# Mutating a nanobody against a Phytophthora Crinkler effector

The target was the Crinkler effector protein N-terminal domain-containing protein from Phytophthora.

Target sequence: MVEISLKCAIVGQPGTFDVTIDDGKKVSVLKNMIKDKNSTSITCDSKDLKLFLAKTDGGWMRDVDPAVLELTEGRIHPDVQTLIDGKRMGETWSIKDVLEANDMATPQSRQVHVLVVVPEGI

Starting nanobody, numbered sequentially rather than by an antibody scheme: QVQLQESGGGLVQAGGSLRLSCAASGSDGRINIAGWYRQAPGKEREQVAGINYRGRTFYADSVKGRFTISRDNDTVYLQMNSLKPEDTAVYYCAALIFYSGGSDTIRFYWGQGTQVTVSS

This is the structural model for those sequences.
Amino acid sequence: MVEISLKCAIVGQPGTFDVTIDDGKKVSVLKNMIKDKNSTSITCDSKDLKLFLAKTDGGWMRDVDPAVLELTEGRIHPDVQTLIDGKRMGETWSIKDVLEANDMATPQSRQVHVLVVVPEGI
Amino acid sequence: QVQLQESGGGLVQAGGSLRLSCAASGSDGRINIAGWYRQAPGKEREQVAGINYRGRTFYADSVKGRFTISRDNDTVYLQMNSLKPEDTAVYYCAALIFYSGGSDTIRFYWGQGTQVTVSS
């Protein structure tokens, strides 16, 4: 098991945040940690969060990519639409298994790794 | 099955106003993030406005100060004031829809579009 740092972005909210986690942990544990870091802005149960790998054709999204910046400003970039309509991270999978199944390189700095959809509405 | 339906388009003189509505019909789906997009002939589709589940809004520079996006649980609105001929386009709403009790809970949907024509 290897400790990794995952940069997360919540769809429709500005900014990113880091979660440090062992890659042997399940996606459900990652959801708990995401909610804990955002307890004032996430009111749903952590199990209801939907997580997506922030991948592009060339690997991980960059933290300065227009798609990421537009997402945090409330825009819905076509690349993000494709990601959200695609396969989400399965909550019973280990993070390592999700990364390997998707042929992802080791997460690095200046990237965004996880897109978070909070299923809340008015 | 959820469908988005736009209404309120039409022909208007420059300087006029229109209010577009986009209703989610069908099941118990709830709107998370929604936006209005437009596509003029020969142009790429562009987002002109967006609104998230906390009410934060986005506007393209070309419409800022003239357009206002708003929403309730199942309807998204676009108030368009001080319309210009360059606002002529087909306007589409789009939304990320979720179901609080469903087994597959989140999908992105597009409406069919409504024509807005602004004459000079």
């Amino acid at each position: 098991m290897v400790e990794i740092s995952l940069k997360c972005a919540i769809v429709g909210q500005p900014g990113t945040f880091d979660v440090t986690i062992d890659d042997g942990k399940k996606v459900s544990v990652l959801k708990n940690m995401i909610k804990d870091k955002n307890s004032t802005s996430i009111t749903c149960d952590s199990k209801d969060l939907k997580l997506f790998l922030a991948k592009t054709d060339g690997g991980w999204m960059r933290d300065v990519d227009p798609a990421v910046l537009e997402l945090t400003e409330g825009r819905i970039h076509p690349d993000v639409q494709t990601l959200i309509d695609g396969k989400r991270m399965g909550e019973t999978w280990s993070i390592k298994d999700v990364l390997e199944a998707n042929d992802m390189a080791t997460p690095q700095s200046r990237q965004v790794h996880v897109l978070v959809v909070v299923p809340e509405g008015i | 099955q959820v469908q988005l339906q736009e209404s309120g388009g039409g022909l208007v003189q420059a300087g006029g106003s229109l209010r577009l509505s986009c209703a989610a019909s069908g099941s118990d789906g709830r709107i998370n993030i929604a936006g209005w997009y437009r596509q003029a002939p020969g142009k790429e589709r562009e987002q002109v406005a967006g609104i998230n589940y906390r009410g934060r809004t986005f506007y393209a520079d070309s419409v800022k100060g003239r357009f206002t996006i708003s929403r309730d649980n199942d309807t998204v609105y676009l108030q368009m004031n001080s319309l210009k001929p360059e606002d002529t386009a087909v306007y589409y709403c789009a939304a990320l829809i979720f179901y609080s009790g469903g087994s597959d809970t989140i999908r992105f949907y597009w409406g069919q579009g409504t024509q807005v024509t602004v004459s000079s």

All structures and binding outcomes here were computed predictions, not measured results.

## Trial 1: D104Y

In the starting nanobody, the first reference, D104 of CDR3 formed a salt bridge with target R88. Replacing it with tyrosine weakened the modelled interaction, so aspartate stayed. The variant could not be placed reliably, but losing the charge pair was a plausible cost.

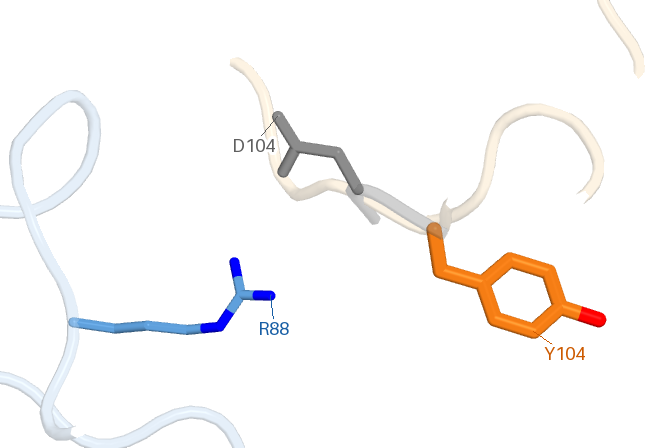
D104Y overlaid on the earlier pose, with the old side chain gray, the new one orange and target R88 blue. Only one of the repeated predictions is pictured each time, with dashes for its possible hydrogen bonds; the discussion ignores those that don't recur across predictions.

## Trial 2: I33N

I33 in CDR1, which lay against target V11 and I76, became asparagine. Computed binding rose sharply, making this the reference. N33 kept only the I76 contact, so packing did not explain the gain; perhaps a small polar group better suited the nearby target backbone.

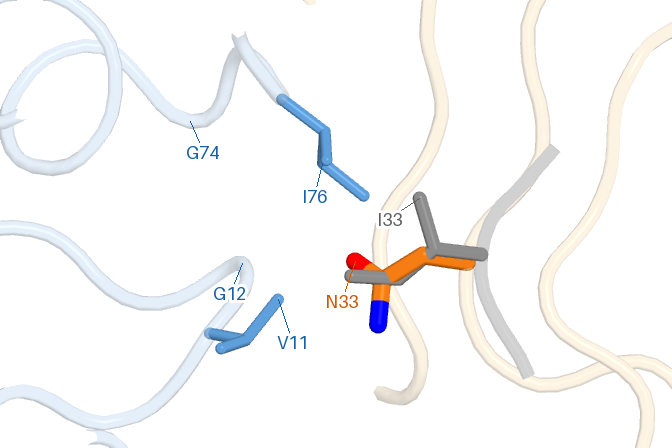
I33N beside target V11, G12, G74 and I76.

## Trial 3: I106F

Phenylalanine replaced I106, a CDR3 residue resting on target V117. The calculation strongly disfavored it, and isoleucine was retained. No dependable pose emerged, though the larger, rigid ring may have been hard to accommodate.

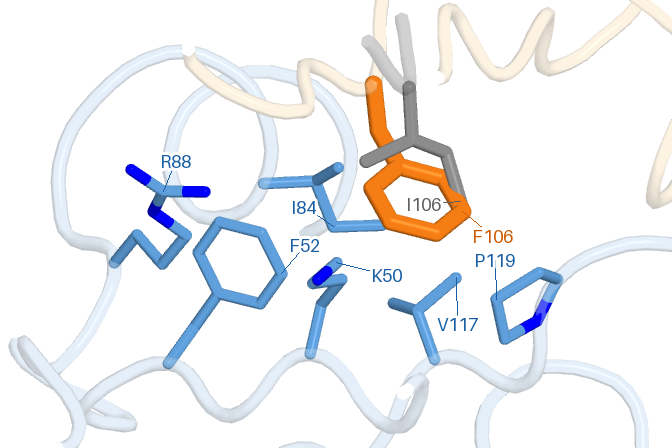
I106F among target K50, F52, I84, R88, V117 and P119.

## Trial 4: R56Q

R56 in CDR2 leaned on target P14 and was changed to glutamine. The mutation was predicted to be harmless but offered no gain, and the reference stood. Q56 had no lasting target contact, suggesting that neither the charge nor the P14 contact mattered much.

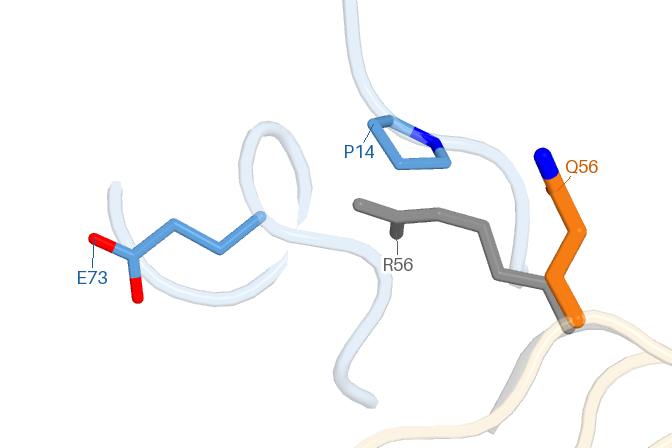
R56Q near target P14 and E73.

## Trial 5: F58D

The CDR2 residue F58, lying against target R75, was exchanged for aspartate. Computed binding fell steeply, and the mutation was dropped. A carboxylate could in principle pair with arginine, but no trustworthy pose was found; the site may have needed nonpolar packing more than charge.

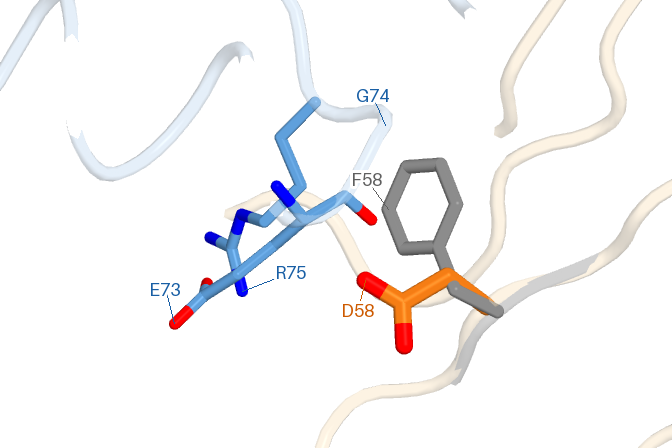
F58D overlaid on the earlier pose, with target E73, G74 and R75.

## Trial 6: N33F+Y53L

Before this double mutation, N33 touched target I76, while Y53 in CDR2 met target I10, V118 and E120 and hydrogen-bonded to the S41 backbone. The pair was predicted to be very harmful and was discarded. With the pose uncertain, crowding at 33 and loss of the tyrosine's ring and hydroxyl both remained possible causes.

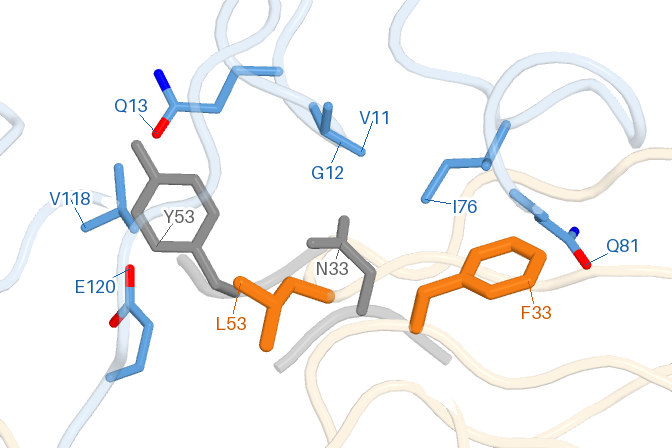
N33F+Y53L with target residues including V11, I76, V118 and E120.

## Trial 7: F58P

This time proline replaced the F58 ring on target R75. The modelled interaction got stronger, and F58P joined I33N in the reference. P58 contacted target G74 as well as R75. In the nanobody framework, Y37 gained a hydrogen bond to the target I76 backbone and packing against P78, while Q47 reached target R75. The compact ring probably let this face sit closer.

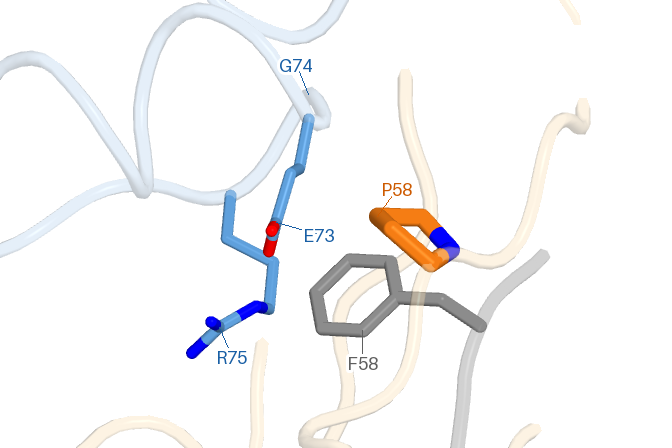
F58P against target E73, G74 and R75.

## Trial 8: N32H

Histidine took the place of N32 in CDR1, which hydrogen-bonded to the target backbone at V118 and E120. A large drop in computed binding followed, so N32 stayed. The variant lacked a reliable pose; presumably the bulkier imidazole could not reproduce the amide's bonding geometry.

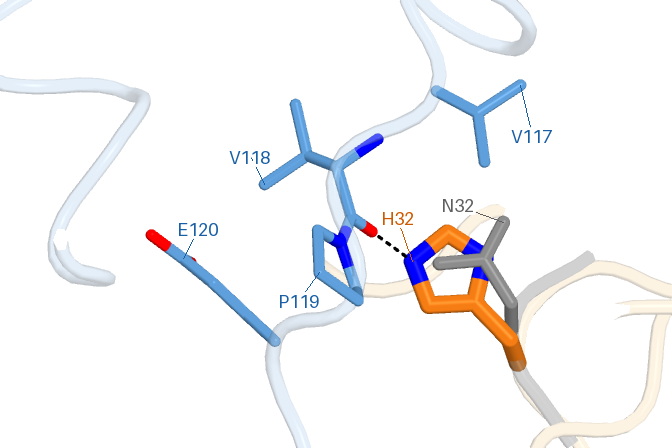
N32H alongside target V117, V118, P119 and E120.

## Trial 9: S103P+I106F

Both mutations fell in CDR3, where S103 had no persistent partner and I106 touched target V117. The calculation disfavored the pair, leaving the reference unchanged. P103 found no partner either, and F106 lay against target K50 and F52. Nanobody F98 traded target E120 and G121 for V117, hinting at an unhelpful loop shift that could not be assigned to either mutation alone.

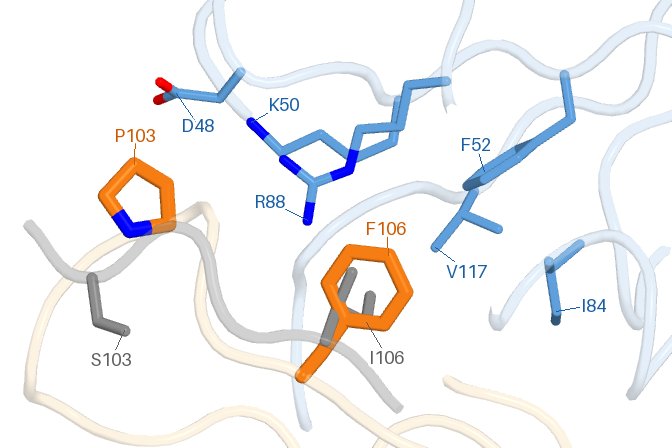
S103P+I106F with target D48, K50, F52, I84, R88 and V117.

## Trial 10: P58Y

P58, seated on target G74 and R75, became tyrosine. Computed binding went down, and proline was kept. Y58 touched only R75, and the framework contacts that had arrived with proline disappeared, although nanobody Y53 gained a hydrogen bond to target Q13. This supported the idea that an aromatic ring here held the framework away.

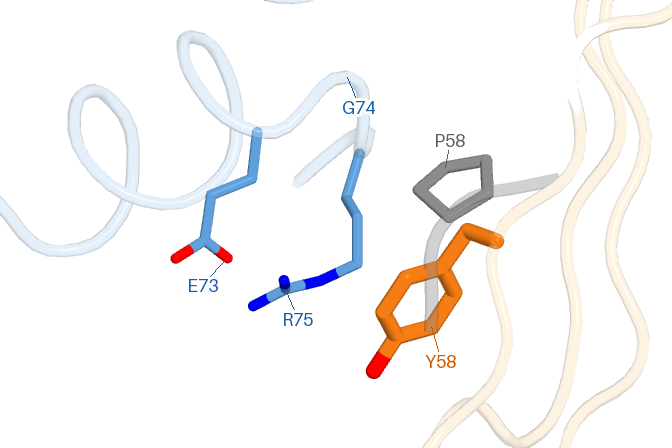
P58Y beside target E73, G74 and R75.

## Trial 11: R107Y

Tyrosine was substituted for R107, a CDR3 residue that only grazed target D85. The modelled interaction became much weaker, and arginine remained. No convincing pose resulted, and so slight a contact did not explain the loss; longer-range electrostatics or loop shape may have mattered.

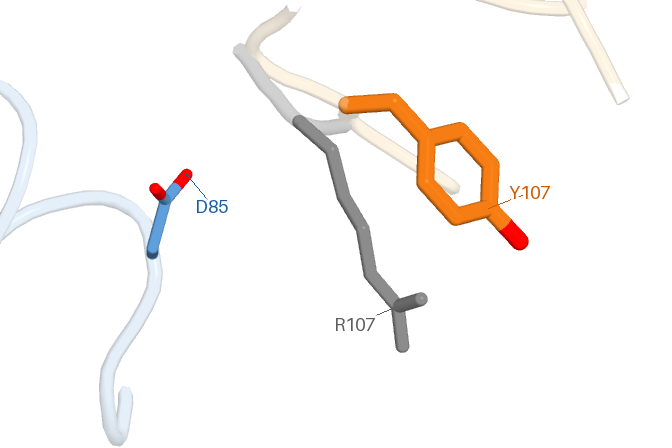
R107Y near target D85.

## Trial 12: I31L+N52Q

I31 in CDR1 brushed target E120, G121 and I122, while N52 in CDR2 sat against target G12 and hydrogen-bonded to its backbone. Changing them to leucine and glutamine was strongly disfavored by the calculation, and neither was kept. L31 made the same glancing contacts, whereas Q52 touched G12 and Q13 without the hydrogen bond. That loss may have contributed, despite a new salt bridge from nanobody R54 to target E120.

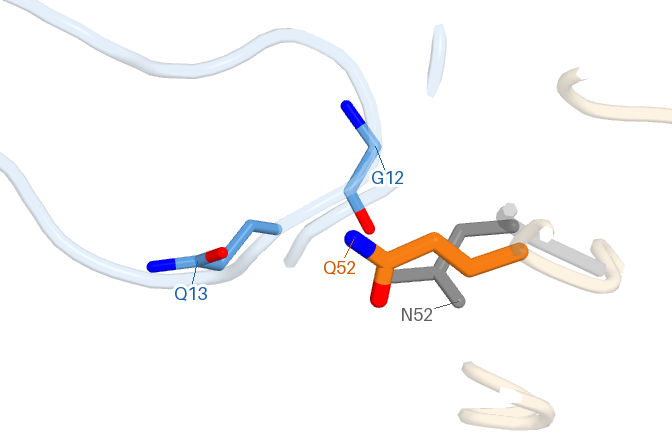
N52Q with target G12 and Q13.

## Trial 13: N52K

N52, with its hydrogen bond to target G12, was next mutated alone, to lysine. This was predicted to be severely harmful, and the reference held. The complex could not be modelled with confidence, but lysine and glutamine are both longer than asparagine, suggesting that the site called for a short hydrogen-bonding group.

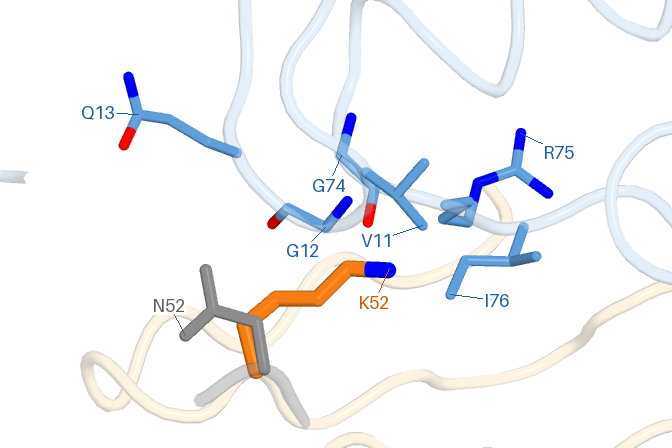
N52K overlaid on the earlier pose, with target residues including G12, Q13 and G74.

## Trial 14: R54N+G102N+S103P

Of the three residues mutated, R54 in CDR2 rested on target S41, while G102 and S103 in CDR3 had no stable contacts. Computed binding went up, and all three mutations entered the reference. N54 hydrogen-bonded to the target G12 backbone, P103 met target D48 and P119, and N102 stayed free. Nanobody N33 and N52 gained hydrogen bonds to the target backbone at V11 and G74, respectively, while Y37 and Y53 lost theirs to target Q81 and S41. Better backbone recognition may have helped, but no single mutation could be credited.

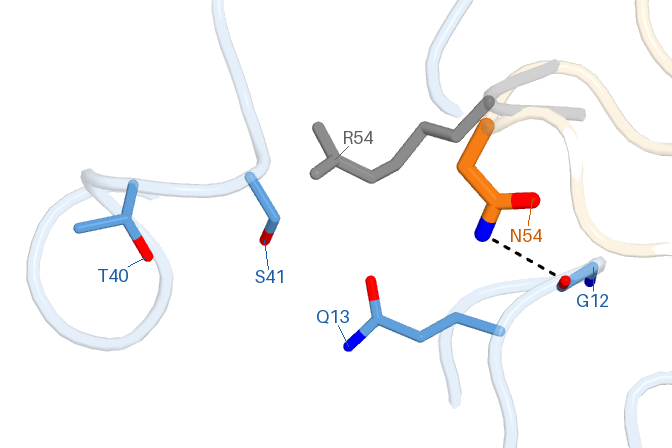
R54N among target G12, Q13, T40 and S41.

## Trial 15: N52Q+I106F

These mutations were combined on a reference in which N52 bonded to the target backbone at G12 and G74, and I106 touched target P119 and bonded through its own backbone to R88. The modelled interaction weakened greatly, so both were rejected. Q52 kept the G12 bond but not the G74 bond, and F106 contacted target V117 and P119. Nanobody N33 and N54 also lost their bonds to the target backbone, suggesting that added bulk disturbed the network.

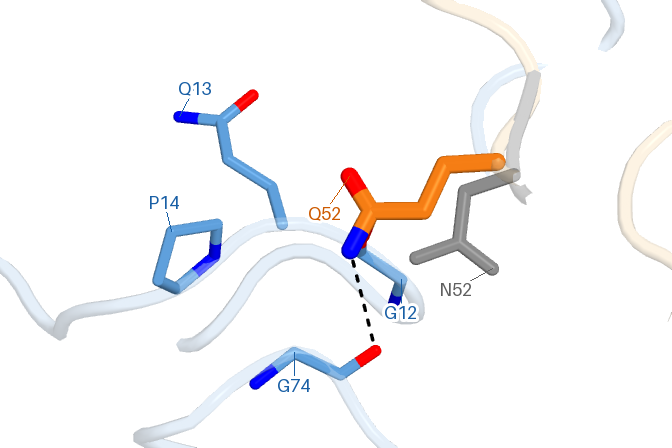
N52Q beside target G12, Q13, P14 and G74.

## Trial 16: G29F+R30K

In CDR1, G29, which had no consistent target contact, became phenylalanine, and R30, lying on target G121, became lysine. The calculation favored the pair, and the variant became the reference. F29 found no steady partner, and K30 still touched G121. Framework R71 gained a hydrogen bond to the target I122 backbone, and F108 in CDR3 reached target D85, so the benefit was probably indirect, perhaps through loop shape.

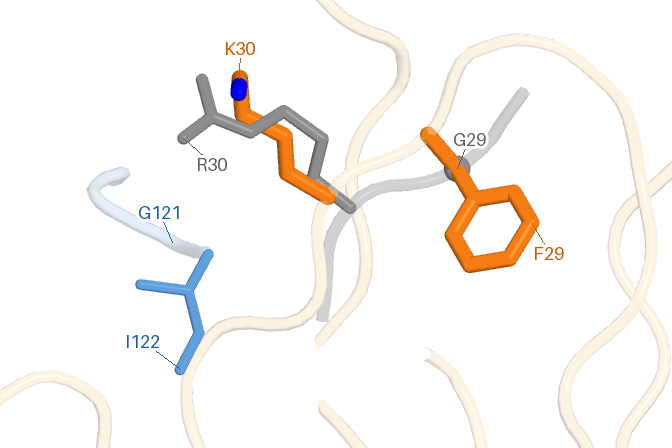
G29F+R30K near target G121 and I122.

## Trial 17: K30V+I31T+F98V

Before these three mutations, K30 touched target G121, I31 shared a backbone-to-backbone hydrogen bond with target I122, and F98 in CDR3 covered target P119 and E120. The combination was predicted to be harmful and was set aside. V30 and T31 preserved their predecessors' contacts, but V98 reached only P119, and nanobody Y53 also lost E120. Reduced aromatic coverage was a plausible cause, though it was not isolated.

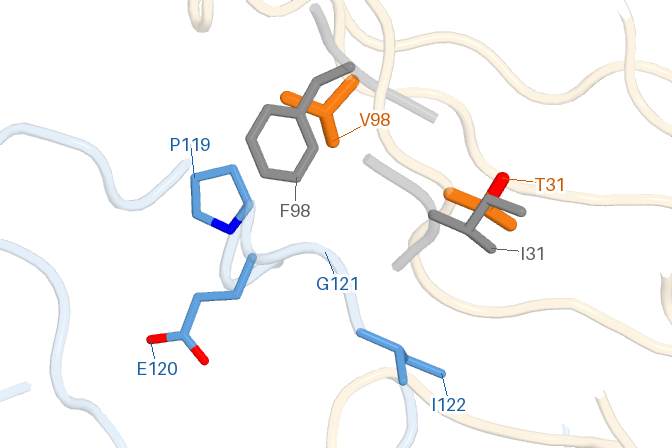
I31T and F98V with target P119, E120, G121 and I122.

## Trial 18: K30I

Isoleucine replaced K30, the CDR1 residue against target G121. Computed binding was essentially unchanged, and lysine stayed. I30 only skimmed target E120 and G121, and nanobody R71 lost its bond to target I122, suggesting that these contacts were dispensable.

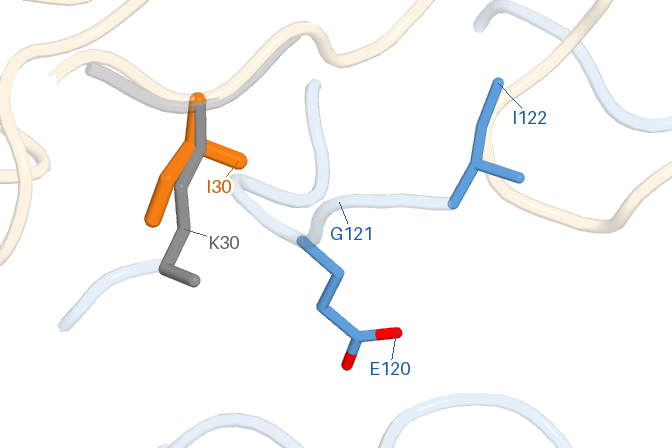
K30I beside target E120, G121 and I122.

## The resulting design: G29F+R30K+I33N+R54N+F58P+G102N+S103P

The best design overall was predicted to bind far better than the starting nanobody, and its interface was modelled with confidence.

Its sequence: QVQLQESGGGLVQAGGSLRLSCAASGSDFKINNAGWYRQAPGKEREQVAGINYNGRTPYADSVKGRFTISRDNDTVYLQMNSLKPEDTAVYYCAALIFYSGNPDTIRFYWGQGTQVTVSS

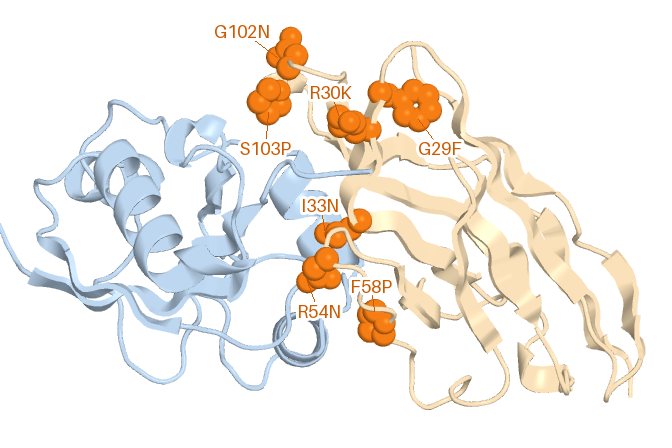
The whole complex, with the target pale blue, the nanobody pale orange and the side chains changed from the start as orange spheres.

## What the predictions favored

The predictions favored short amides facing the target's backbone. Nanobody N32 bonded to target V118 and E120, N33 to V11, N52 to G12 and G74, and N54 to G12. Single mutations supported asparagine at 32, 33 and 52; N54 arrived only in combination.

Around these bonds, the calculation preferred packing groups of suitable size: compact proline at 58 against target G74 and R75, and isoleucine rather than phenylalanine at 106 against target V117 and P119. Nanobody Y53 and F98 covered the target's V118 to E120 stretch, while Y37, Q47 and F108 gathered around target I76. Charge seemed worth keeping at D104, which ended up paired with target K50, and at R107, whereas positions 30 and 56 tolerated neutral replacements.

The changes to avoid, by these predictions, were larger side chains at nanobody positions 32, 52 and 106, aspartate or an aromatic ring at 58, and tyrosine in place of the charges at 104 and 107.